The target is a phosphoesterase from Pseudomonas, shown here as a sequence that may be only one domain of it: MSVARYSPPSTIRTQRVTLPPYPAPDPRPLMKVGVISDTHGLLRPEAITALEGCEAILHAGDIGSQDIVDQLSAIAPLHIVRGNNDQDAEWAKNIADHLRFDIEGWQTLLVHDIADVPALLDDSVKLVVTGHSHKPLIDWRGDTLYLNPGSAGRRRFKLPVTLALLEMGADSMEPTLVQLVD
The binder is a 91-residue miniprotein, and it starts from this sequence: QFFESLSPAALRQLRRAYRRALISLFRAEAEVAQQLERRQSRRRDEYEEEEEEDDEDAAAQYIIAFYAGLIKVLLYYARYMRRLLRRKLQQ

This is the structural model for those sequences.
């Protein structure tokens, strides 16, 4: 079932992609990556539906339970970090506080709080994924995408309940925010 | 014993089937849990008699436990097959 209730705004820009003067060959399949954060012990059925078909999942912390780690790992290969609320949990003791890895050729930094991102980040990092604020963010800073998927857990005040889907190819990344509930 | 006799290709195919089943079970459990939470939240807001809803809550909790048991078994075998596949590919 699609996530048809929420479509990304048509104004989401596909920066850094230039179309050729005549039709290009069929594009190679893009890697679909799920980006989720701040579940706080709740993995919603809408989130599971949105993540189906992802080839990788990134979780930016404040996971809330071992069950969520198990569920996400079973859906797709999982890159996951701890948030503040995970620090004392026995099931989280072997989960890193930050990760730096390559995905589809894009060097990625995954860390829960954007305040912990080094002020002087080297140019090789092309994707920074954070959570913590529960506020969705798609922000290009030079050639680097800063992405916060928002919170996929229980609604807090007037903040939306979201995750992000990221389509990655050799020469492009396209993030889309997905609203999980109205 | 059964899984150990399978080729790497057959193991990959079976793991995909387990993955699809697990995703369906995760979703089904989450849907029942979400419905239960909404009913309990409504009762707190309305100050209604809890007893009228006890049978539905008990049925939902039973269904959640049933799905959790199936998930646990399928996760065990999915993890076992992943380890086995890793061993077979390493020679």
């Amino acid at each position: 079932m699609s996530v048809a209730r929420y479509s990304p705004p048509s104004t989401i820009r596909t920066q850094r992609v230039t179309l050729p003067p005549y039709p290009a060959p069929d594009p190679r399949p893009l890697m679909k990556v799920g980006v989720i954060s701040d579940t706080h012990g709740l993995l919603r059925p809408e989130a599971i539906t949105a993540l189906e078909g992802c080839e990788a999942i990134l979780h930016a912390g404040d996971i809330g339970s071992q069950d969520i780690v198990d569920q996400l790992s079973a859906i797709a290969p999982l890159h996951i970090v701890r948030g503040n609320n995970d620090q004392d949990a026995e099931w989280a003791k072997n989960i890193a506080d930050h990760l730096r890895f390559d995905i589809e050729g894009w060097q990625t930094l995954l860390v829960h709080d954007i305040a912990d991102v080094p002020a002087l980040l080297d140019d090789s990092v092309k994707l920074v994924v954070t959570g913590h604020s529960h506020k969705p963010l798609i922000d290009w800073r030079g050639d680097t995408l800063y992405l916060n998927p928002g919170s996929a857990g229980r609604r807090r005040f007037k903040l939306p309940v979201t995750l992000a889907l990221l389509e990655m190819g050799a020469d492009s990344m396209e993030p889309t925010l997905v609203q999980l509930v109205d | 014993q059964f899984f150990e006799s399978l080729s790497p290709a057959a193991l990959r195919q079976l793991r995909r089937a387990y993955r699809r089943a697990l995703i369906s079970l995760f979703r089904a459990e989450a849907e029942v849990a979400q419905q239960l939470e909404r009913r309990q939240s409504r009762r707190r807001d309305e100050y209604e008699e809890e007893e009228e809803e006890d049978d539905e809550d008990a049925a939902a909790q039973y269904i959640i436990a049933f799905y959790a048991g199936l998930i646990k078994v399928l996760l065990y075998y999915a993890r076992y097959m992943r380890r086995l596949l890793r061993r077979k590919l390493q020679q």
Every structure and every outcome described here is computed, not measured, so each effect on binding is a prediction read from a modelled interface.

Take the starting design and make three replacements together in its first helix: R19V + E29Q + A30W. Before the change, the binder's Arg19 lightly touches the target's Ala74 and Ile75, Glu29 grazes the target's Gln71, and Ala30 rests against the target's Pro45. In which direction does predicted binding move? Sharply downward. The model no longer finds a trustworthy placement for the binder, so no new contacts can be read. Tryptophan is far bulkier than alanine and may not fit beside Pro45, but with three replacements made at once, the blame cannot be assigned. The starting design remains the best so far.

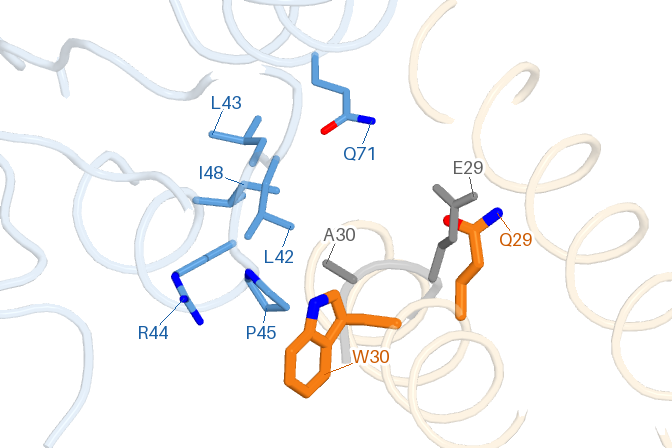
The binder's A30W and E29Q replacements near the target's Pro45, Ile48 and Gln71, with old side chains in gray, new ones in orange and target residues in blue. Dashes in these pictures mark polar contacts in a single prediction; the discussion ignores those that don't recur across predictions.

What about R19S + Q34Y + R79Y? Arg19 and Gln34 sit in the binder's first helix, where Arg19 brushes the target's Ala74 and Ile75, while Gln34 lies on Pro45 and hydrogen-bonds to Glu46. Arg79, in the second helix, forms a salt bridge with the target's Asp70. Which way does the predicted affinity go? Down, and by a lot: the modelled interface is lost. Tyrosine carries no positive charge to pair with Asp70, which may contribute, though the three replacements are not separated. The best design so far is unchanged.

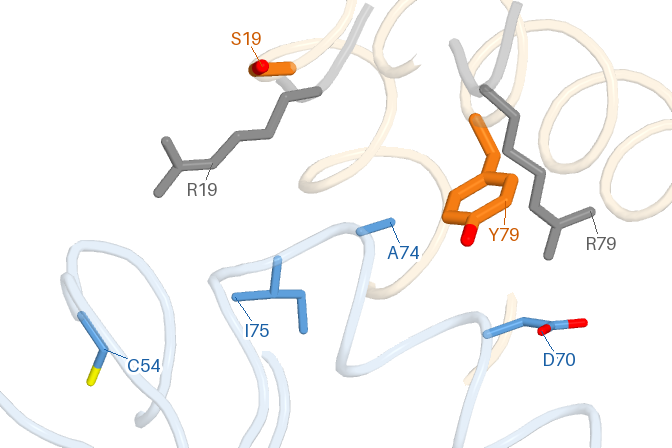
The binder's R79Y and R19S replacements, laid onto the earlier design's pose, near the target's Asp70, Ala74 and Ile75.

Ala78 is in the binder's second helix and has no steady contact with the target. Would A78F be a step backward for this binder? Yes, a large one by prediction, because the binder loses its dependable position on the target. Since Ala78 was touching nothing, the contacts do not explain the loss. The starting design still leads.

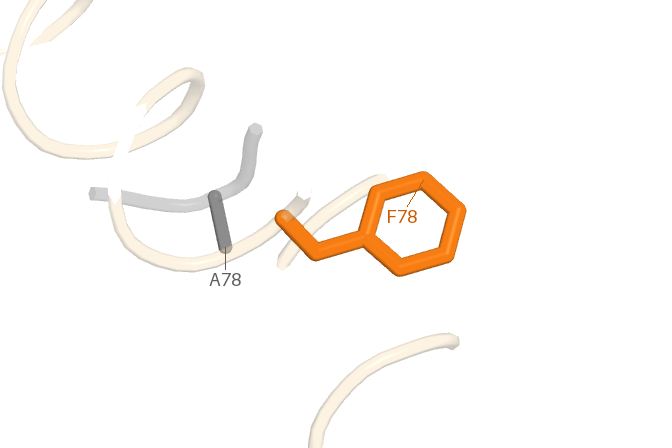
The binder's A78F replacement, laid onto the earlier design's pose, with no target residue close enough to be drawn.

Now consider I23L, in the first helix. Ile23 nestles against the target's Glu52 and Ile75. Is the variant a tighter or a looser binder than the best design so far? Much looser, according to the model, which gives no reliable pose. Leucine is just as greasy and the same size, so the difference probably lies in shape: isoleucine's branch sits closer to the backbone. The starting design is kept.

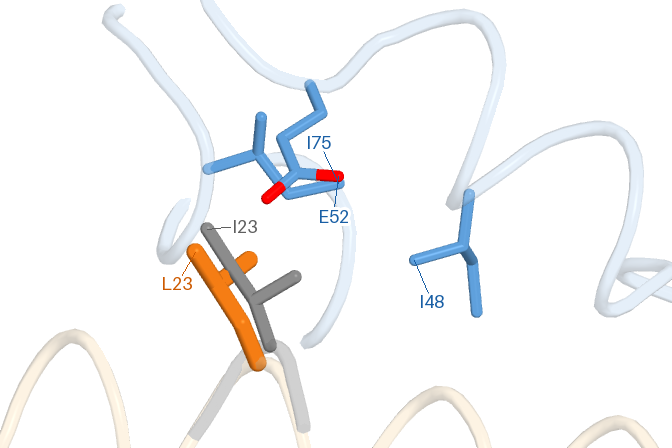
The binder's I23L replacement near the target's Ile48, Glu52 and Ile75.

One position earlier in the same helix, Leu22 makes only slight contact with the target's Ala74. If L22M is made, does predicted binding improve or deteriorate? It deteriorates severely, and the placement can no longer be trusted. Methionine is also hydrophobic, and the original contact was minor, so the contacts offer no clear explanation. The best design so far stays in place.

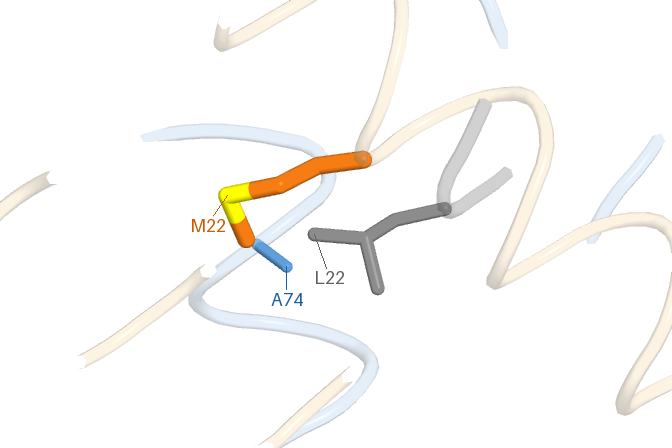
The binder's L22M replacement, laid onto the earlier design's pose, near the target's Ala74.

Ala30 lies midway along the first helix, against the target's Pro45. Where does A30P send the predicted affinity? Far down, with no believable interface left. Proline disrupts the interior of a helix, and that is the likely trouble here, since this helix supplies most of the binder's contacts. The starting design remains the reference.

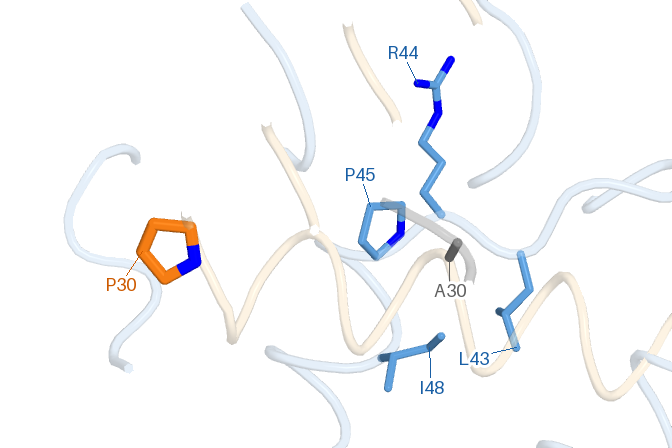
The binder's A30P replacement, laid onto the earlier design's pose, near the target's Leu43, Arg44, Pro45 and Ile48.

Next to it, Glu31 also leans on Pro45. Is E31K a step backward? No, it is a step forward in the prediction, and the variant becomes the best design so far. Lys31 still lies against Pro45, so the listed contact does not account for the gain. The obvious difference is charge, negative before and positive after, but no new partner appears for it.

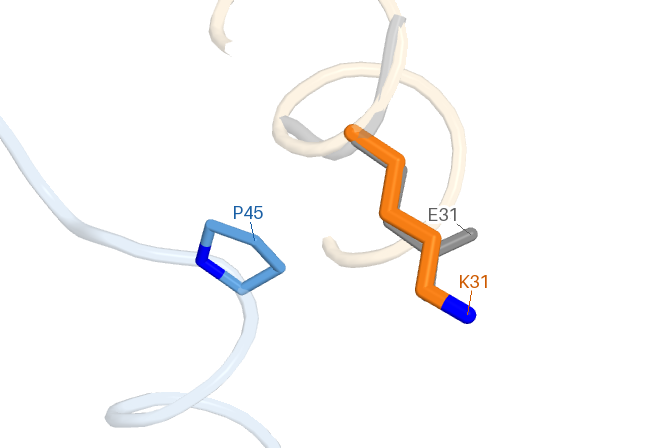
The binder's E31K replacement near the target's Pro45.

With Lys31 in place, return to Ala30, still resting on Pro45, and try A30N. Relative to the best design so far, is this variant tighter or looser? Far looser, as modelled, with no pose to rely on. Asparagine is larger and more polar than alanine, and either property could be unwelcome against a proline. The design carrying Lys31 stays on top.

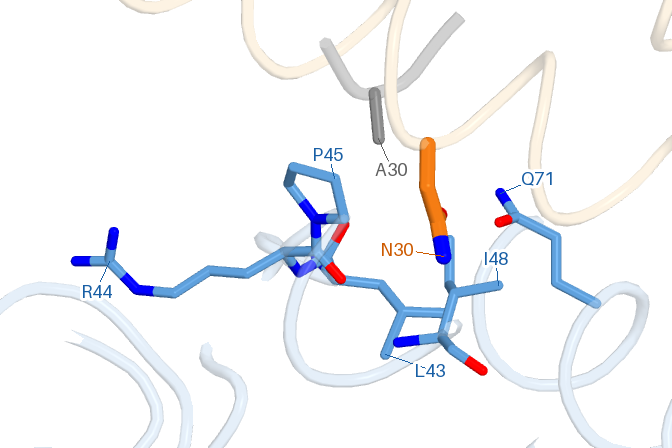
The binder's A30N replacement, laid onto the earlier design's pose, near the target's Pro45, Ile48 and Gln71.

Would a greasy side chain suit the same spot better? In the A30L variant, leucine takes the place of the alanine that touches Pro45. The predicted direction is steeply downward, and the interface again cannot be placed with confidence. Leucine is hydrophobic, so polarity cannot be the whole story at this position; extra size is the simpler suspicion. The best design so far does not change.

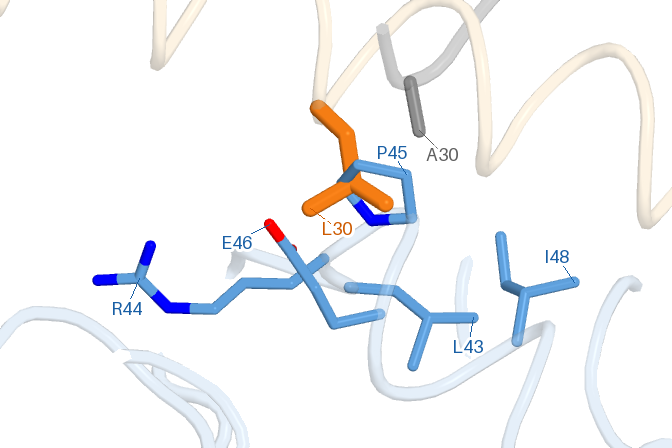
The binder's A30L replacement, laid onto the earlier design's pose, near the target's Leu43, Pro45, Glu46 and Ile48.

A78F now gets a second look, this time with Lys31 present. Ala78, in the second helix, still has no steady contact with the target. Which way does the predicted affinity shift? Upward, and this variant becomes the best design so far. Phe78 now lies against the target's Ala74, a plausible gain in hydrophobic contact. Why the same replacement fails without Lys31 is not clear from the contacts, so the benefit may depend on the background or reflect uncertainty in the prediction.

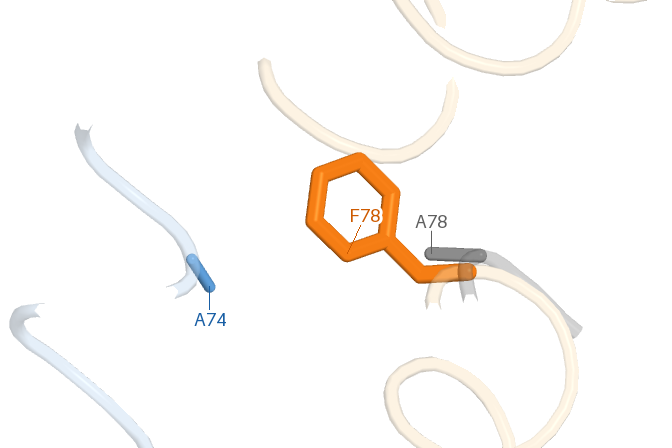
The binder's A78F replacement near the target's Ala74.

Arg27, in the first helix, lies along Pro45 and forms a salt bridge with the target's Glu52. Does R27V set the binder back? Yes, heavily, in the model's view, and no dependable pose survives. Valine is short and uncharged, so it cannot pair with Glu52, which is a likely reason for the loss. The design with Lys31 and Phe78 is retained.

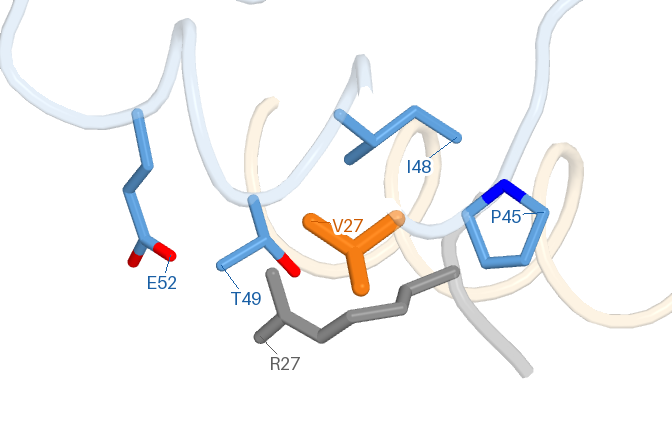
The binder's R27V replacement, laid onto the earlier design's pose, near the target's Pro45, Ile48, Thr49 and Glu52.

Further along that helix, Glu37 makes slight contact with the target's Arg154. Does E37D give a tighter or a looser binder? Neither: the predicted affinity roughly matches that of the best design so far, which is kept. Asp37 does form a salt bridge with Arg154, as its retained negative charge allows, yet this brings no visible overall gain.

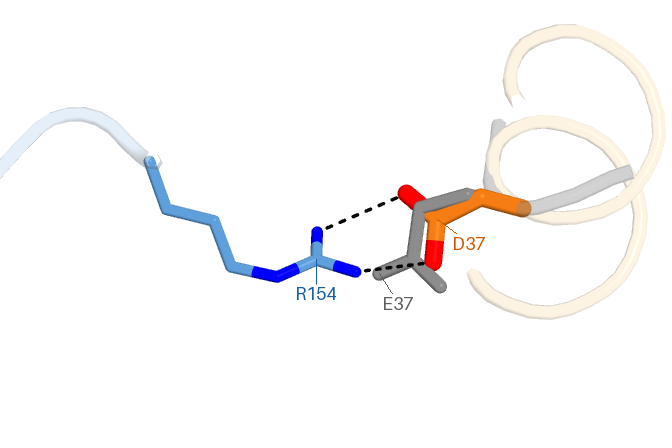
The binder's E37D replacement near the target's Arg154.

Glu51 sits in the loop between the binder's helices, without steady contact with the target. What does E51Q do to predicted binding? Almost nothing in either direction, so the best design so far stands. Gln51 touches nothing either, which fits the flat result. Elsewhere, the binder's Leu75 comes to rest on the target's Asp70, but that contact has no evident effect on the outcome.

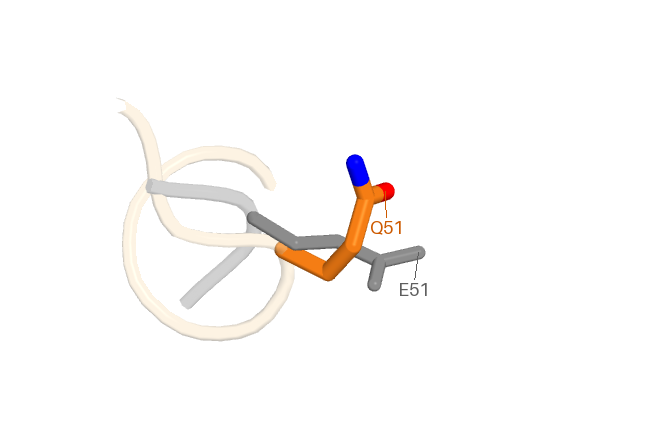
The binder's E51Q replacement, with no target residue close enough to be drawn.

Back at Arg27, with its contact to Pro45 and its salt bridge to Glu52, consider R27I. Where does the predicted affinity move? Far down, and the binding pose is lost. Isoleucine is larger than valine but equally uncharged, so the result is consistent with a need for positive charge opposite Glu52. The best design so far keeps its arginine.

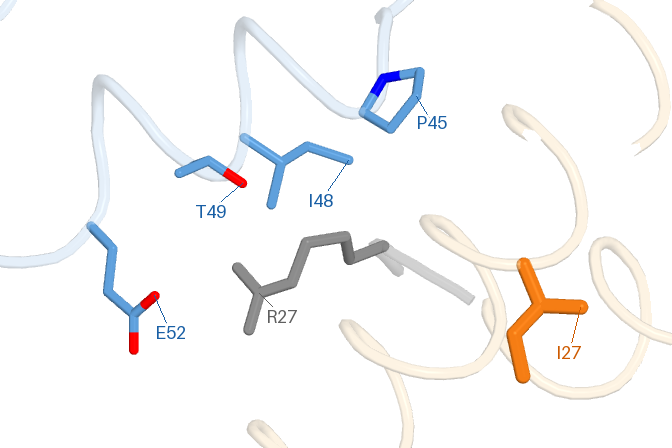
The binder's R27I replacement, laid onto the earlier design's pose, near the target's Pro45, Ile48, Thr49 and Glu52.

Three replacements come together next: R12A + E29R + E49G. Arg12, in the first helix, and Glu49, in the loop, have no steady contact with the target, while Glu29 just reaches Gln71. Would this be a step backward? No, a step forward by prediction, and the variant becomes the best design so far. Arg29 now forms a salt bridge with the target's Asp67, a sensible match of opposite charges. Ala12 and Gly49 still touch nothing, but the three are never tested apart, so the gain belongs to the set.

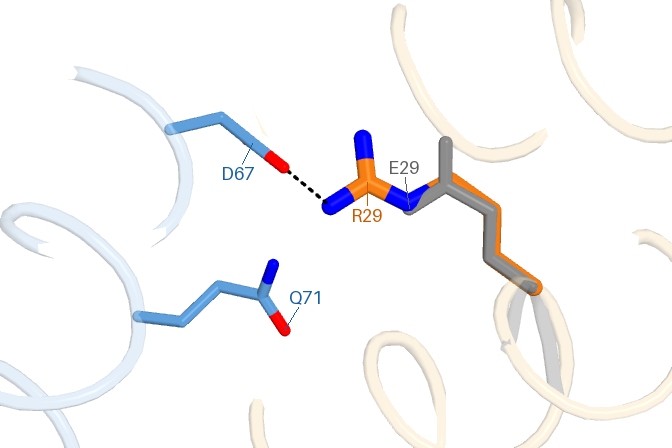
The binder's E29R replacement near the target's Asp67 and Gln71.

Finally, Tyr62 is in the second helix, with no steady contact with the target. Is Y62A tighter or looser than the best design so far? Neither, as far as the model can tell. Ala62 makes no contact either, so little change at the interface is to be expected, and the tyrosine stays.

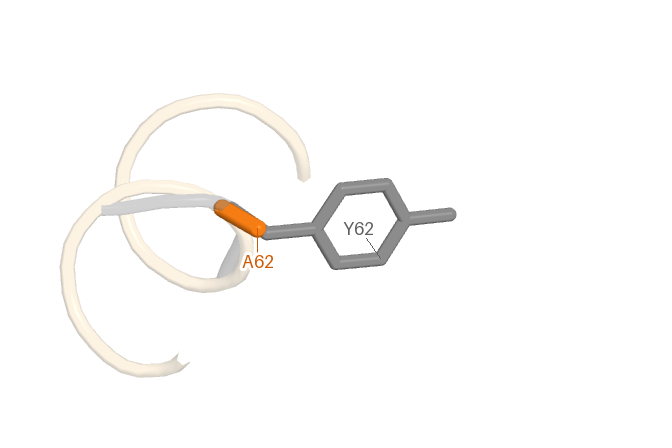
The binder's Y62A replacement, with no target residue close enough to be drawn.

The best design overall is therefore the one carrying E31K, A78F, R12A, E29R and E49G, predicted to bind far better than the starting design: QFFESLSPAALAQLRRAYRRALISLFRARAKVAQQLERRQSRRRDEYEGEEEEDDEDAAAQYIIAFYAGLIKVLLYYFRYMRRLLRRKLQQ

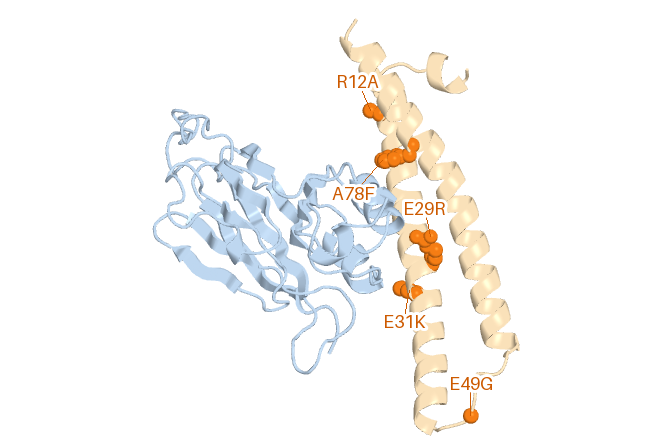
The whole final complex, with the target in pale blue, the binder in pale orange and the side chains that differ from the start as orange spheres.

What does this target seem to want from a binder? The predictions favor a first helix that lies along Pro45 and carries most of the interface. At position 30 they favor small alanine: asparagine, leucine and proline each fail alone, and tryptophan fails in company. At position 27 they favor arginine, which can lie on Pro45 and pair with Glu52; uncharged valine and isoleucine both fail. Position 23 favors isoleucine over leucine, beside Glu52 and Ile75, and position 22 favors leucine over methionine, though the reason there is unclear.

The target's acidic residues suggest further places for positive charge. Arg29 pairs with Asp67 in the final design, and Arg79 pairs with Asp70, but both positions were changed only alongside others, so their separate worth is unproven. The same caution covers Arg19, which hydrogen-bonds to the backbone of Ala74, and Gln34, which bonds to Glu46. Phe26, set among Ile48, Gln71, Ala74 and Ile75, looks like a hydrophobic anchor but was never varied.

At position 31, lysine is favored over glutamate. At 78, phenylalanine is favored against Ala74, but only once Lys31 is present. At 37, either acid appears to serve opposite Arg154. Positions 51 and 62, away from the target, tolerate the replacements tried. Above all, the predictions advise against adding bulk or a helix breaker at position 30, and against removing the charge at position 27.